# Designing a nanobody against an XRE family regulator

The target is a bacterial XRE family transcriptional regulator: MIMSNFPDWFTQEYRRWNKTRPGEEDFLAFCSLLGYTPETVLSWMHGESTPQNGEVLSIAGMFSVKVYKVLGLPEPDKEILQAYVSFSNLAGELRSKAAHALWEADVEIKNNRISPQSDEAKAIIAKTFDKWGFAVSGN

The starting nanobody, numbered sequentially like the target: QVQLAESGGGLVQPGGSLRLSCSASGGISGFKSMGWYRQAPGKQRELVASIFRIVLELTNYADSVKGRFTISRDNVEKRVYLEMNNLKPEDTAVYYCNAFRDGVNYWGQGTQVTVSS

Structure prediction before any mutation:
């Protein structure tokens, strides 16, 4: 069954997640794990706002890349999805910060037509991740 | 089946230093992220420091340890270290090595760190 409505799809994914946690039904724990406020998460469920940018990548990492199809967005490059796997065992705000850092760096690299393996791309990645709380090892 | 082994814990005075070490039974080269967590009595396990290998090697620290603790990875020795400086009584906990690969978290048995006069 293909869900064409993001609020319904997202609410269904929350319910599935909640059922896999014996003895726990805690919306606040879900929001904390996802790394966004209850106000933000409720606004997504009610269709009052729509996730954008790094928020979509964060949701994809928790549930599936189907969120892109449900929102009518192109899927990220495989390299971005694979890089985000490195952060997928994090929880809460730190996990969402990694998703935002990856999204922002990818946009800057692509908008400036920078080769992703270049020293210039590495500098953008280092600066962007530092902004979001991740430092290059050895600094 | 991966087994992680921690070492380097002990008793130190406030202001002292310790260096924790973690090894994995098959080496560490296959792990995309590794880290250190700690758990004090009556508290939940909390993240202390993480190290990630993507295009660059990146780190993240809990606010309570920034500037005092350093995580590092040595691919030759196949170990991850946590260098802890200026230790405080509130750093007292069991410290666990964590490694993550293919959607699976692996944990060590833990090493006790006690900071006391």
């Amino acid at each position: 069954m293909i869900m064409s409505n993001f609020p319904d799809w997202f609410t269904q994914e929350y319910r599935r997640w909640n059922k896999t946690r014996p003895g726990e039904e805690d919306f606040l724990a879900f929001c904390s794990l996802l790394g966004y406020t209850p106000e933000t998460v409720l606004s997504w469920m009610h269709g009052e706002s729509t996730p954008q940018n790094g928020e979509v990548l964060s949701i994809a990492g928790m549930f599936s890349v189907k969120v892109y199809k449900v929102l009518g967005l192109p899927e990220p490059d495989k390299e971005i999805l694979q890089a985000y796997v490195s952060f997928s065992n994090l929880a809460g705000e730190l996990r969402s910060k990694a998703a935002h850092a990856l999204w922002e760096a990818d946009v800057e690299i692509k908008n400036n037509r920078i080769s992703p393996q270049s020293d210039e791309a590495k500098a953008i990645i280092a600066k962007t991740f530092d902004k979001w709380g991740f430092a290059v090892s050895g600094n | 089946q991966v087994q992680l082994a921690e070492s380097g814990g002990g008793l130190v005075q406030p202001g002292g230093s310790l260096r924790l070490s973690c090894s994995a039974s098959g080496g560490i080269s296959g792990f995309k992220s590794m880290g250190w967590y700690r758990q004090a009595p009556g508290k939940q396990r909390e993240l202390v420091a993480s190290i990630f290998r993507i295009v660059l090697e990146l780190t993240n620290y809990a606010d309570s340890v920034k500037g005092r603790f350093t995580i590092s990875r040595d691919n030759v020795e196949k170990r991850v270290y946590l260098e802890m400086n200026n230790l405080k009584p509130e750093d007292t906990a069991v410290y666990y090595c964590n490694a993550f690969r293919d959607g699976v978290n692996y944990w060590g048995q833990g090493t006790q760190v006690t900071v006391s006069s």

All structures and binding effects here are computed predictions that experiments would have to confirm.

## The binder's CDR loops

Is binding unaffected by I to F at position 28, S to A at 33 and F to V at 52? No, predicted binding drops sharply, and the mutant cannot be placed reliably. In the baseline, here the starting design, I28 makes no lasting contact and S33 only grazes the target. F52 lies against target F87, L90 and F134, so shrinking it plausibly leaves a hydrophobic gap.

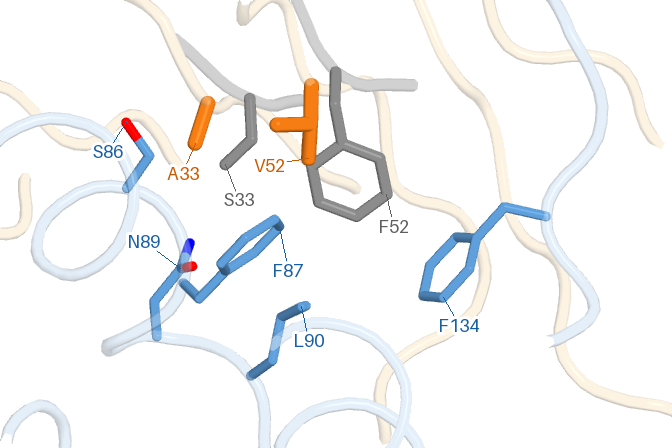
F to V at 52 and S to A at 33 near target F87, N89, L90 and F134, with old side chains gray, new ones orange and target residues blue. In every panel, a dashed line is a polar contact in that particular model; the text goes by what most predictions agree on, which may be fewer bonds.

How do I to V at position 54 and T to K at 59 compare with the baseline? They fall far short in predicted affinity, with no dependable pose. I54 touches target F87 and F129, while T59 hydrogen-bonds to target A135 through both backbone and side chain. Lysine lacks threonine's short hydroxyl, though either mutation could be responsible.

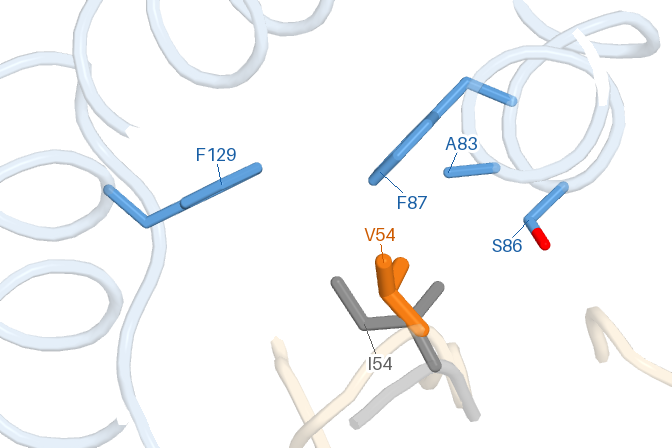
I to V at 54, beside target F87 and F129.

Would F to S at position 52 with F to L at 100 bind weaker or stronger? Much weaker, the prediction says, and the placement is uncertain. Serine is a poor substitute for F52 among hydrophobic neighbours, and leucine removes the ring that meets target S88 and N89.

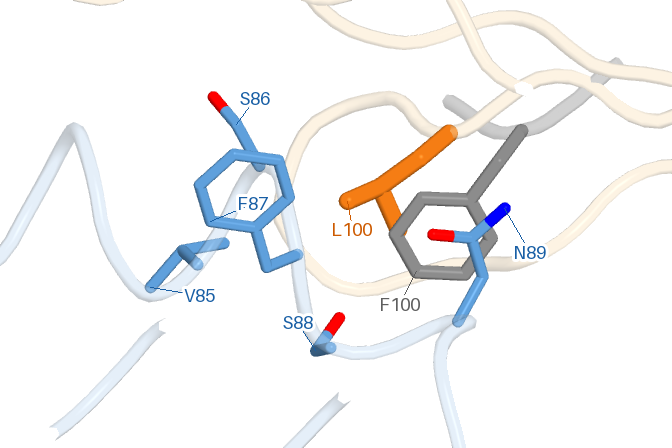
F to L at 100, near target S88 and N89.

## The target's helices and the segment from A135 to S137

Can we change L to F at position 56 and L to G at 58 without affecting binding? No, computed binding falls steeply, and no credible complex emerges. L56 rests on target K122 and A126, and L58 on target F129 and V136. The ring may crowd the helix, while glycine leaves no side chain to bury.

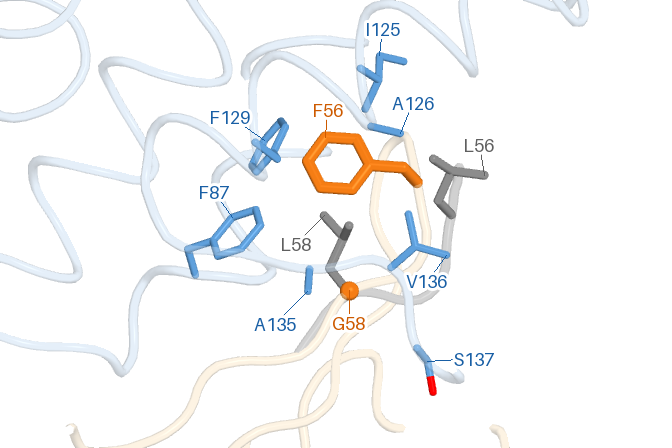
L to F at 56 and L to G at 58, overlaid on the earlier pose near target A126, F129 and V136.

Where do V to W at position 55 and T to M at 59 stand against the baseline? They outperform it in predicted affinity, and this mutant becomes the baseline. V55 touches target K122 and I125; the larger W55 keeps I125 and reaches A83 and L102, plausibly filling more hydrophobic space. M59 keeps the backbone bond to target A135 and trades the side-chain bond for contact along A135 to S137. Binder N60 loses its bond to target G133.

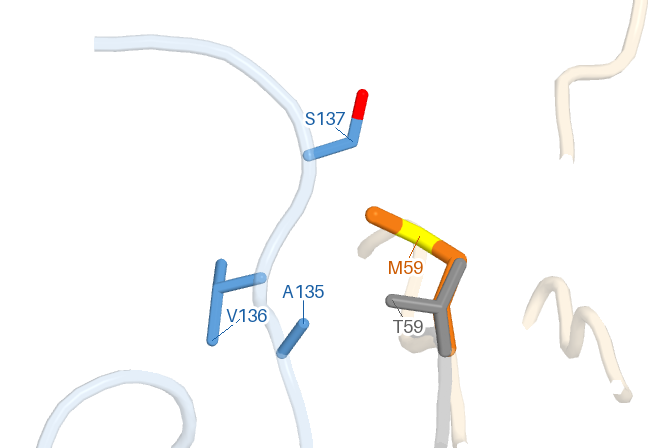
T to M at 59, alongside target A135, V136 and S137.

Do S to G at position 33 and L to Y at 56 weaken or strengthen binding? The model predicts marked weakening and finds no convincing pose. Glycine removes the hydrogen bond that S33 now makes to target S86's backbone. Tyrosine may be too bulky where L56 fits against target K122, I125, A126 and V136.

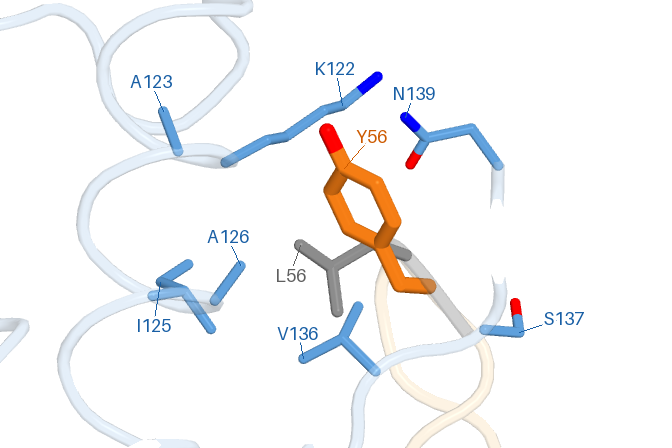
L to Y at 56, near target K122, I125, A126 and V136.

Is it true that K to Y at position 32 and M to T at 59 leave binding unchanged? No, it is predicted to drop. Y32, like the lysine, merely brushes target S86. T59 recovers its side-chain bond to target A135, and binder N60 its bond to G133. These contacts do not explain the decline.

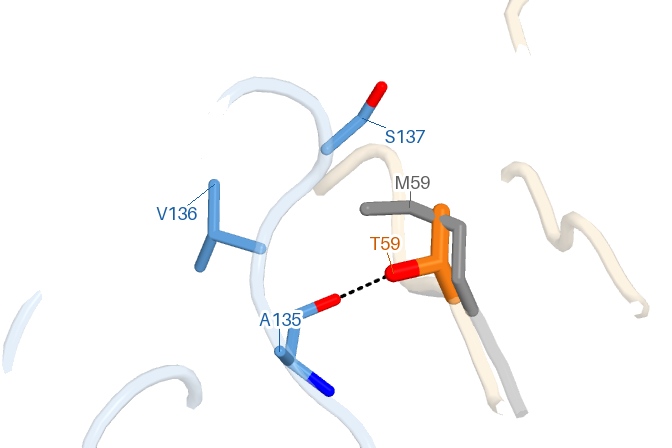
M to T at 59, beside target A135 to S137.

How does a mutant with S to N at position 50, I to N at 54 and F to W at 100 compare? Its predicted affinity is far lower, and its position is unresolved. S50 has only glancing contact with target L90, and F100 leans on target N89. I54 lies against target A83, S86 and F87, a largely nonpolar patch that probably suits asparagine poorly.

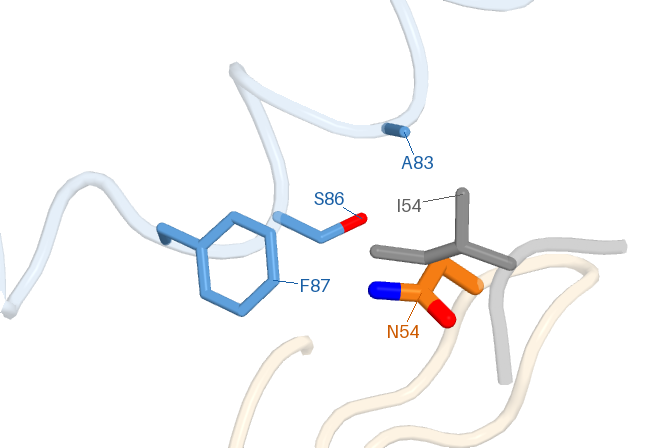
I to N at 54, near target A83, S86 and F87.

Would L to I at position 56 with M to T at 59 bind weaker or stronger? Stronger, by prediction, and both mutations enter the baseline. I56 keeps target K122, I125 and A126 but gives up V136. T59 regains its side-chain bond to target A135, while binder N60 bonds to G133 and binder N98 to N89. The same return to threonine accompanied a decline alongside Y32, so its effect cannot be separated from its partner's.

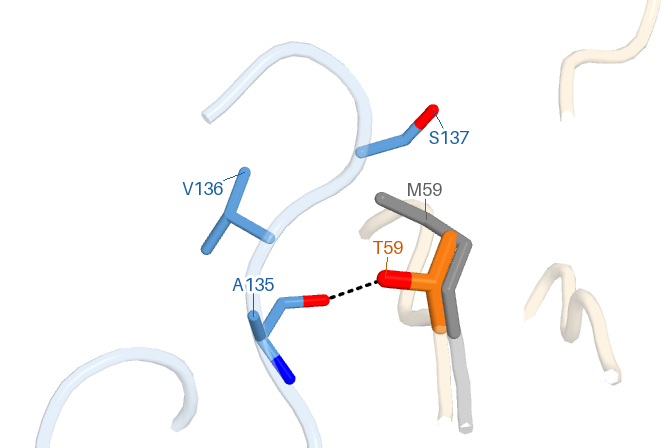
M to T at 59, with target A135, V136 and S137.

Does binding stay the same with T to R at position 59 and F to L at 100? No, modelled binding falls. R59 keeps the backbone bond to target A135 but loses the side-chain bond and the contact with S137. L100 touches target S86 instead of N89. Binder Y37 gains a hydrogen bond, but N60 and N105 lose theirs, suggesting a thinner polar network overall.

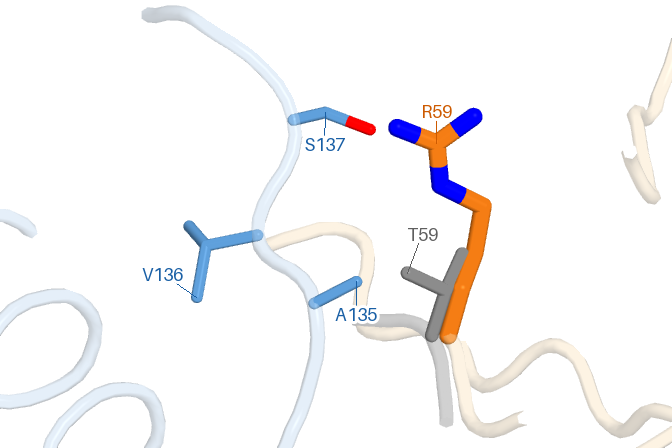
T to R at 59, next to target A135 to S137.

How do I to W at position 56 and T to I at 59 measure up? They fall well below the baseline in predicted affinity, with no trustworthy placement. Tryptophan puts another ring against target K122, I125 and A126, where room may be limited. Isoleucine branches like threonine but has no hydroxyl to offer target A135.

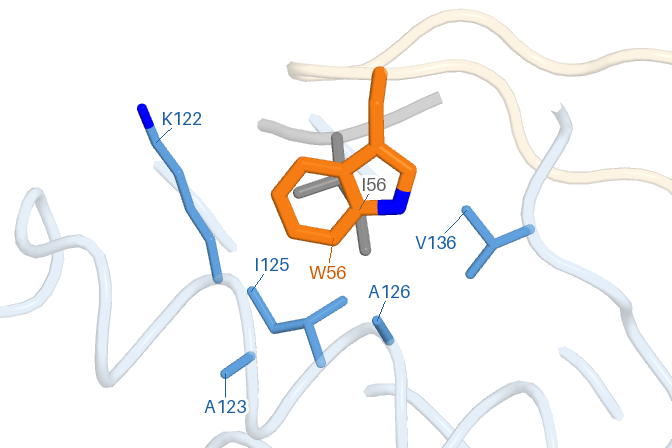
I to W at 56, by target K122, I125 and A126.

Is binding weaker or stronger with S to T at position 33, E to D at 57 and T to P at 59? Far weaker in the model, and the pose shifts. T33 preserves the bond to target S86, but D57 loses the hydrogen bonds E57 makes to target S137. P59 only skims target A135 and V136. Proline has no backbone NH to donate, which may help undo the pairing between the chains.

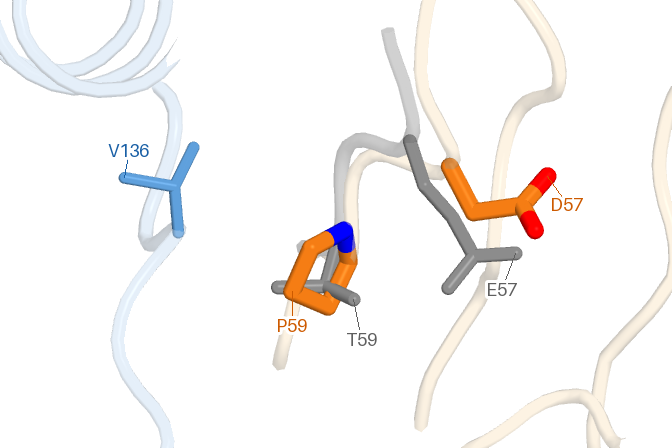
T to P at 59 and E to D at 57 near target V136, with the old binder overlaid on the new pose.

## The target's surface around F87 and F129

Would G to S at position 30, S to T at 50 and I to V at 54 leave binding unaffected? No, predicted binding rises, and all three join the baseline. Position 30 still makes no stable contact. T50 sits against target L90, which serine only grazed, perhaps thanks to its added methyl. V54 keeps target F87 and exchanges S86 for F129. Binder S33 moves its hydrogen bond from S86 to N89, and binder R53's backbone bonds to S86. Valine's success in this company makes K59 the likelier cause of their earlier joint decline.

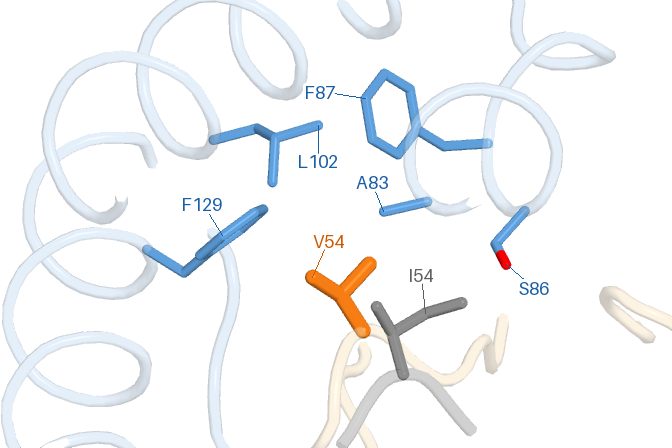
I to V at 54, among target S86, F87 and F129.

How do F to Y at position 52, L to K at 58 and F to L at 100 fare against the baseline? They trail far behind in predicted affinity, and no pose is convincing. Tyrosine adds a hydroxyl near target F87 and F134, and lysine brings charge to F129 and V136; both could be costly to bury. Leucine replaces the ring touching target V85 and N89.

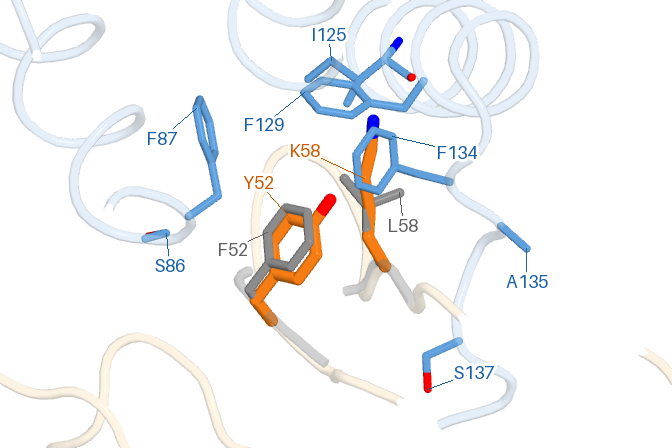
F to Y at 52 and L to K at 58, overlaid on the earlier pose near target F87, F129 and F134.

Would L to Y at position 58 and F to S at 100 bind weaker or stronger? Much weaker, according to the prediction, which cannot place the binder with confidence. Tyrosine may overfill L58's space by target F129 and V136, while serine offers little to cover target V85 and N89.

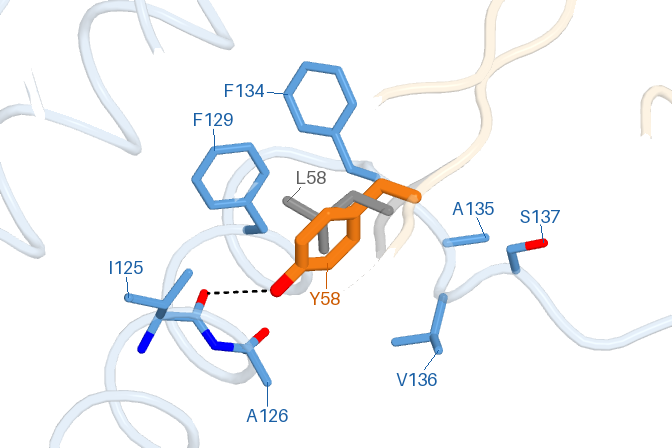
L to Y at 58, near target F129 and V136.

Is binding indifferent to S to D at position 33 and L to I at 58? No, it is predicted to plunge, leaving the pose in doubt. Aspartate puts a charge where S33 bonds to target N89. Isoleucine is leucine's size but branches earlier, so it may fit target F129 and V136 less well.

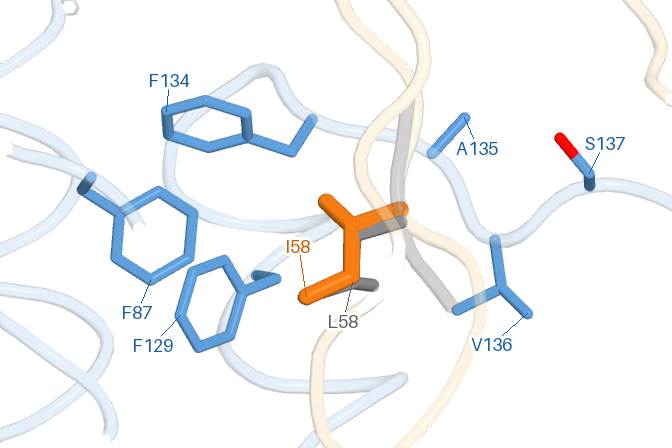
L to I at 58, beside target F129 and V136.

## The whole interface

The best design carries S30, T50, V54, W55 and I56, with threonine restored at 59. It has a confidently modelled interface and is predicted to bind far better than the start.

Its sequence is: QVQLAESGGGLVQPGGSLRLSCSASGGISSFKSMGWYRQAPGKQRELVATIFRVWIELTNYADSVKGRFTISRDNVEKRVYLEMNNLKPEDTAVYYCNAFRDGVNYWGQGTQVTVSS

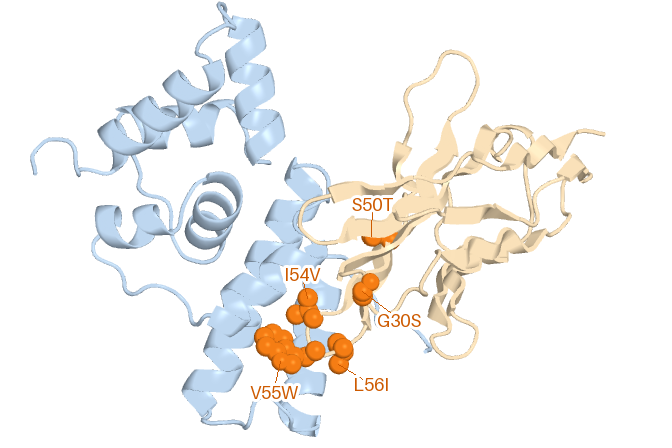
The final complex, with the target pale blue, the binder pale orange and side chains that differ from the start as orange spheres.

What does this target want from a binder? The predictions favor a hydrophobic CDR2: F52 against target F87 and F134, a branched aliphatic residue at 54, a large W55 reaching A83 and I125, an aliphatic I56 along the helix, and L58 against F129 and V136. They also favor E57 and T59 pairing backbones with target S137 and A135, with methionine tolerated at 59. Binder T50 covers target L90, N60 bonds to G133, and S33, F100 and N105 gather around N89.

The predictions disfavor rings at 56, asparagine at 54, proline or positive charge at 59, and every replacement tried at 33, 52, 58 and 100. Since mutations always come in groups here, each of these preferences remains an inference.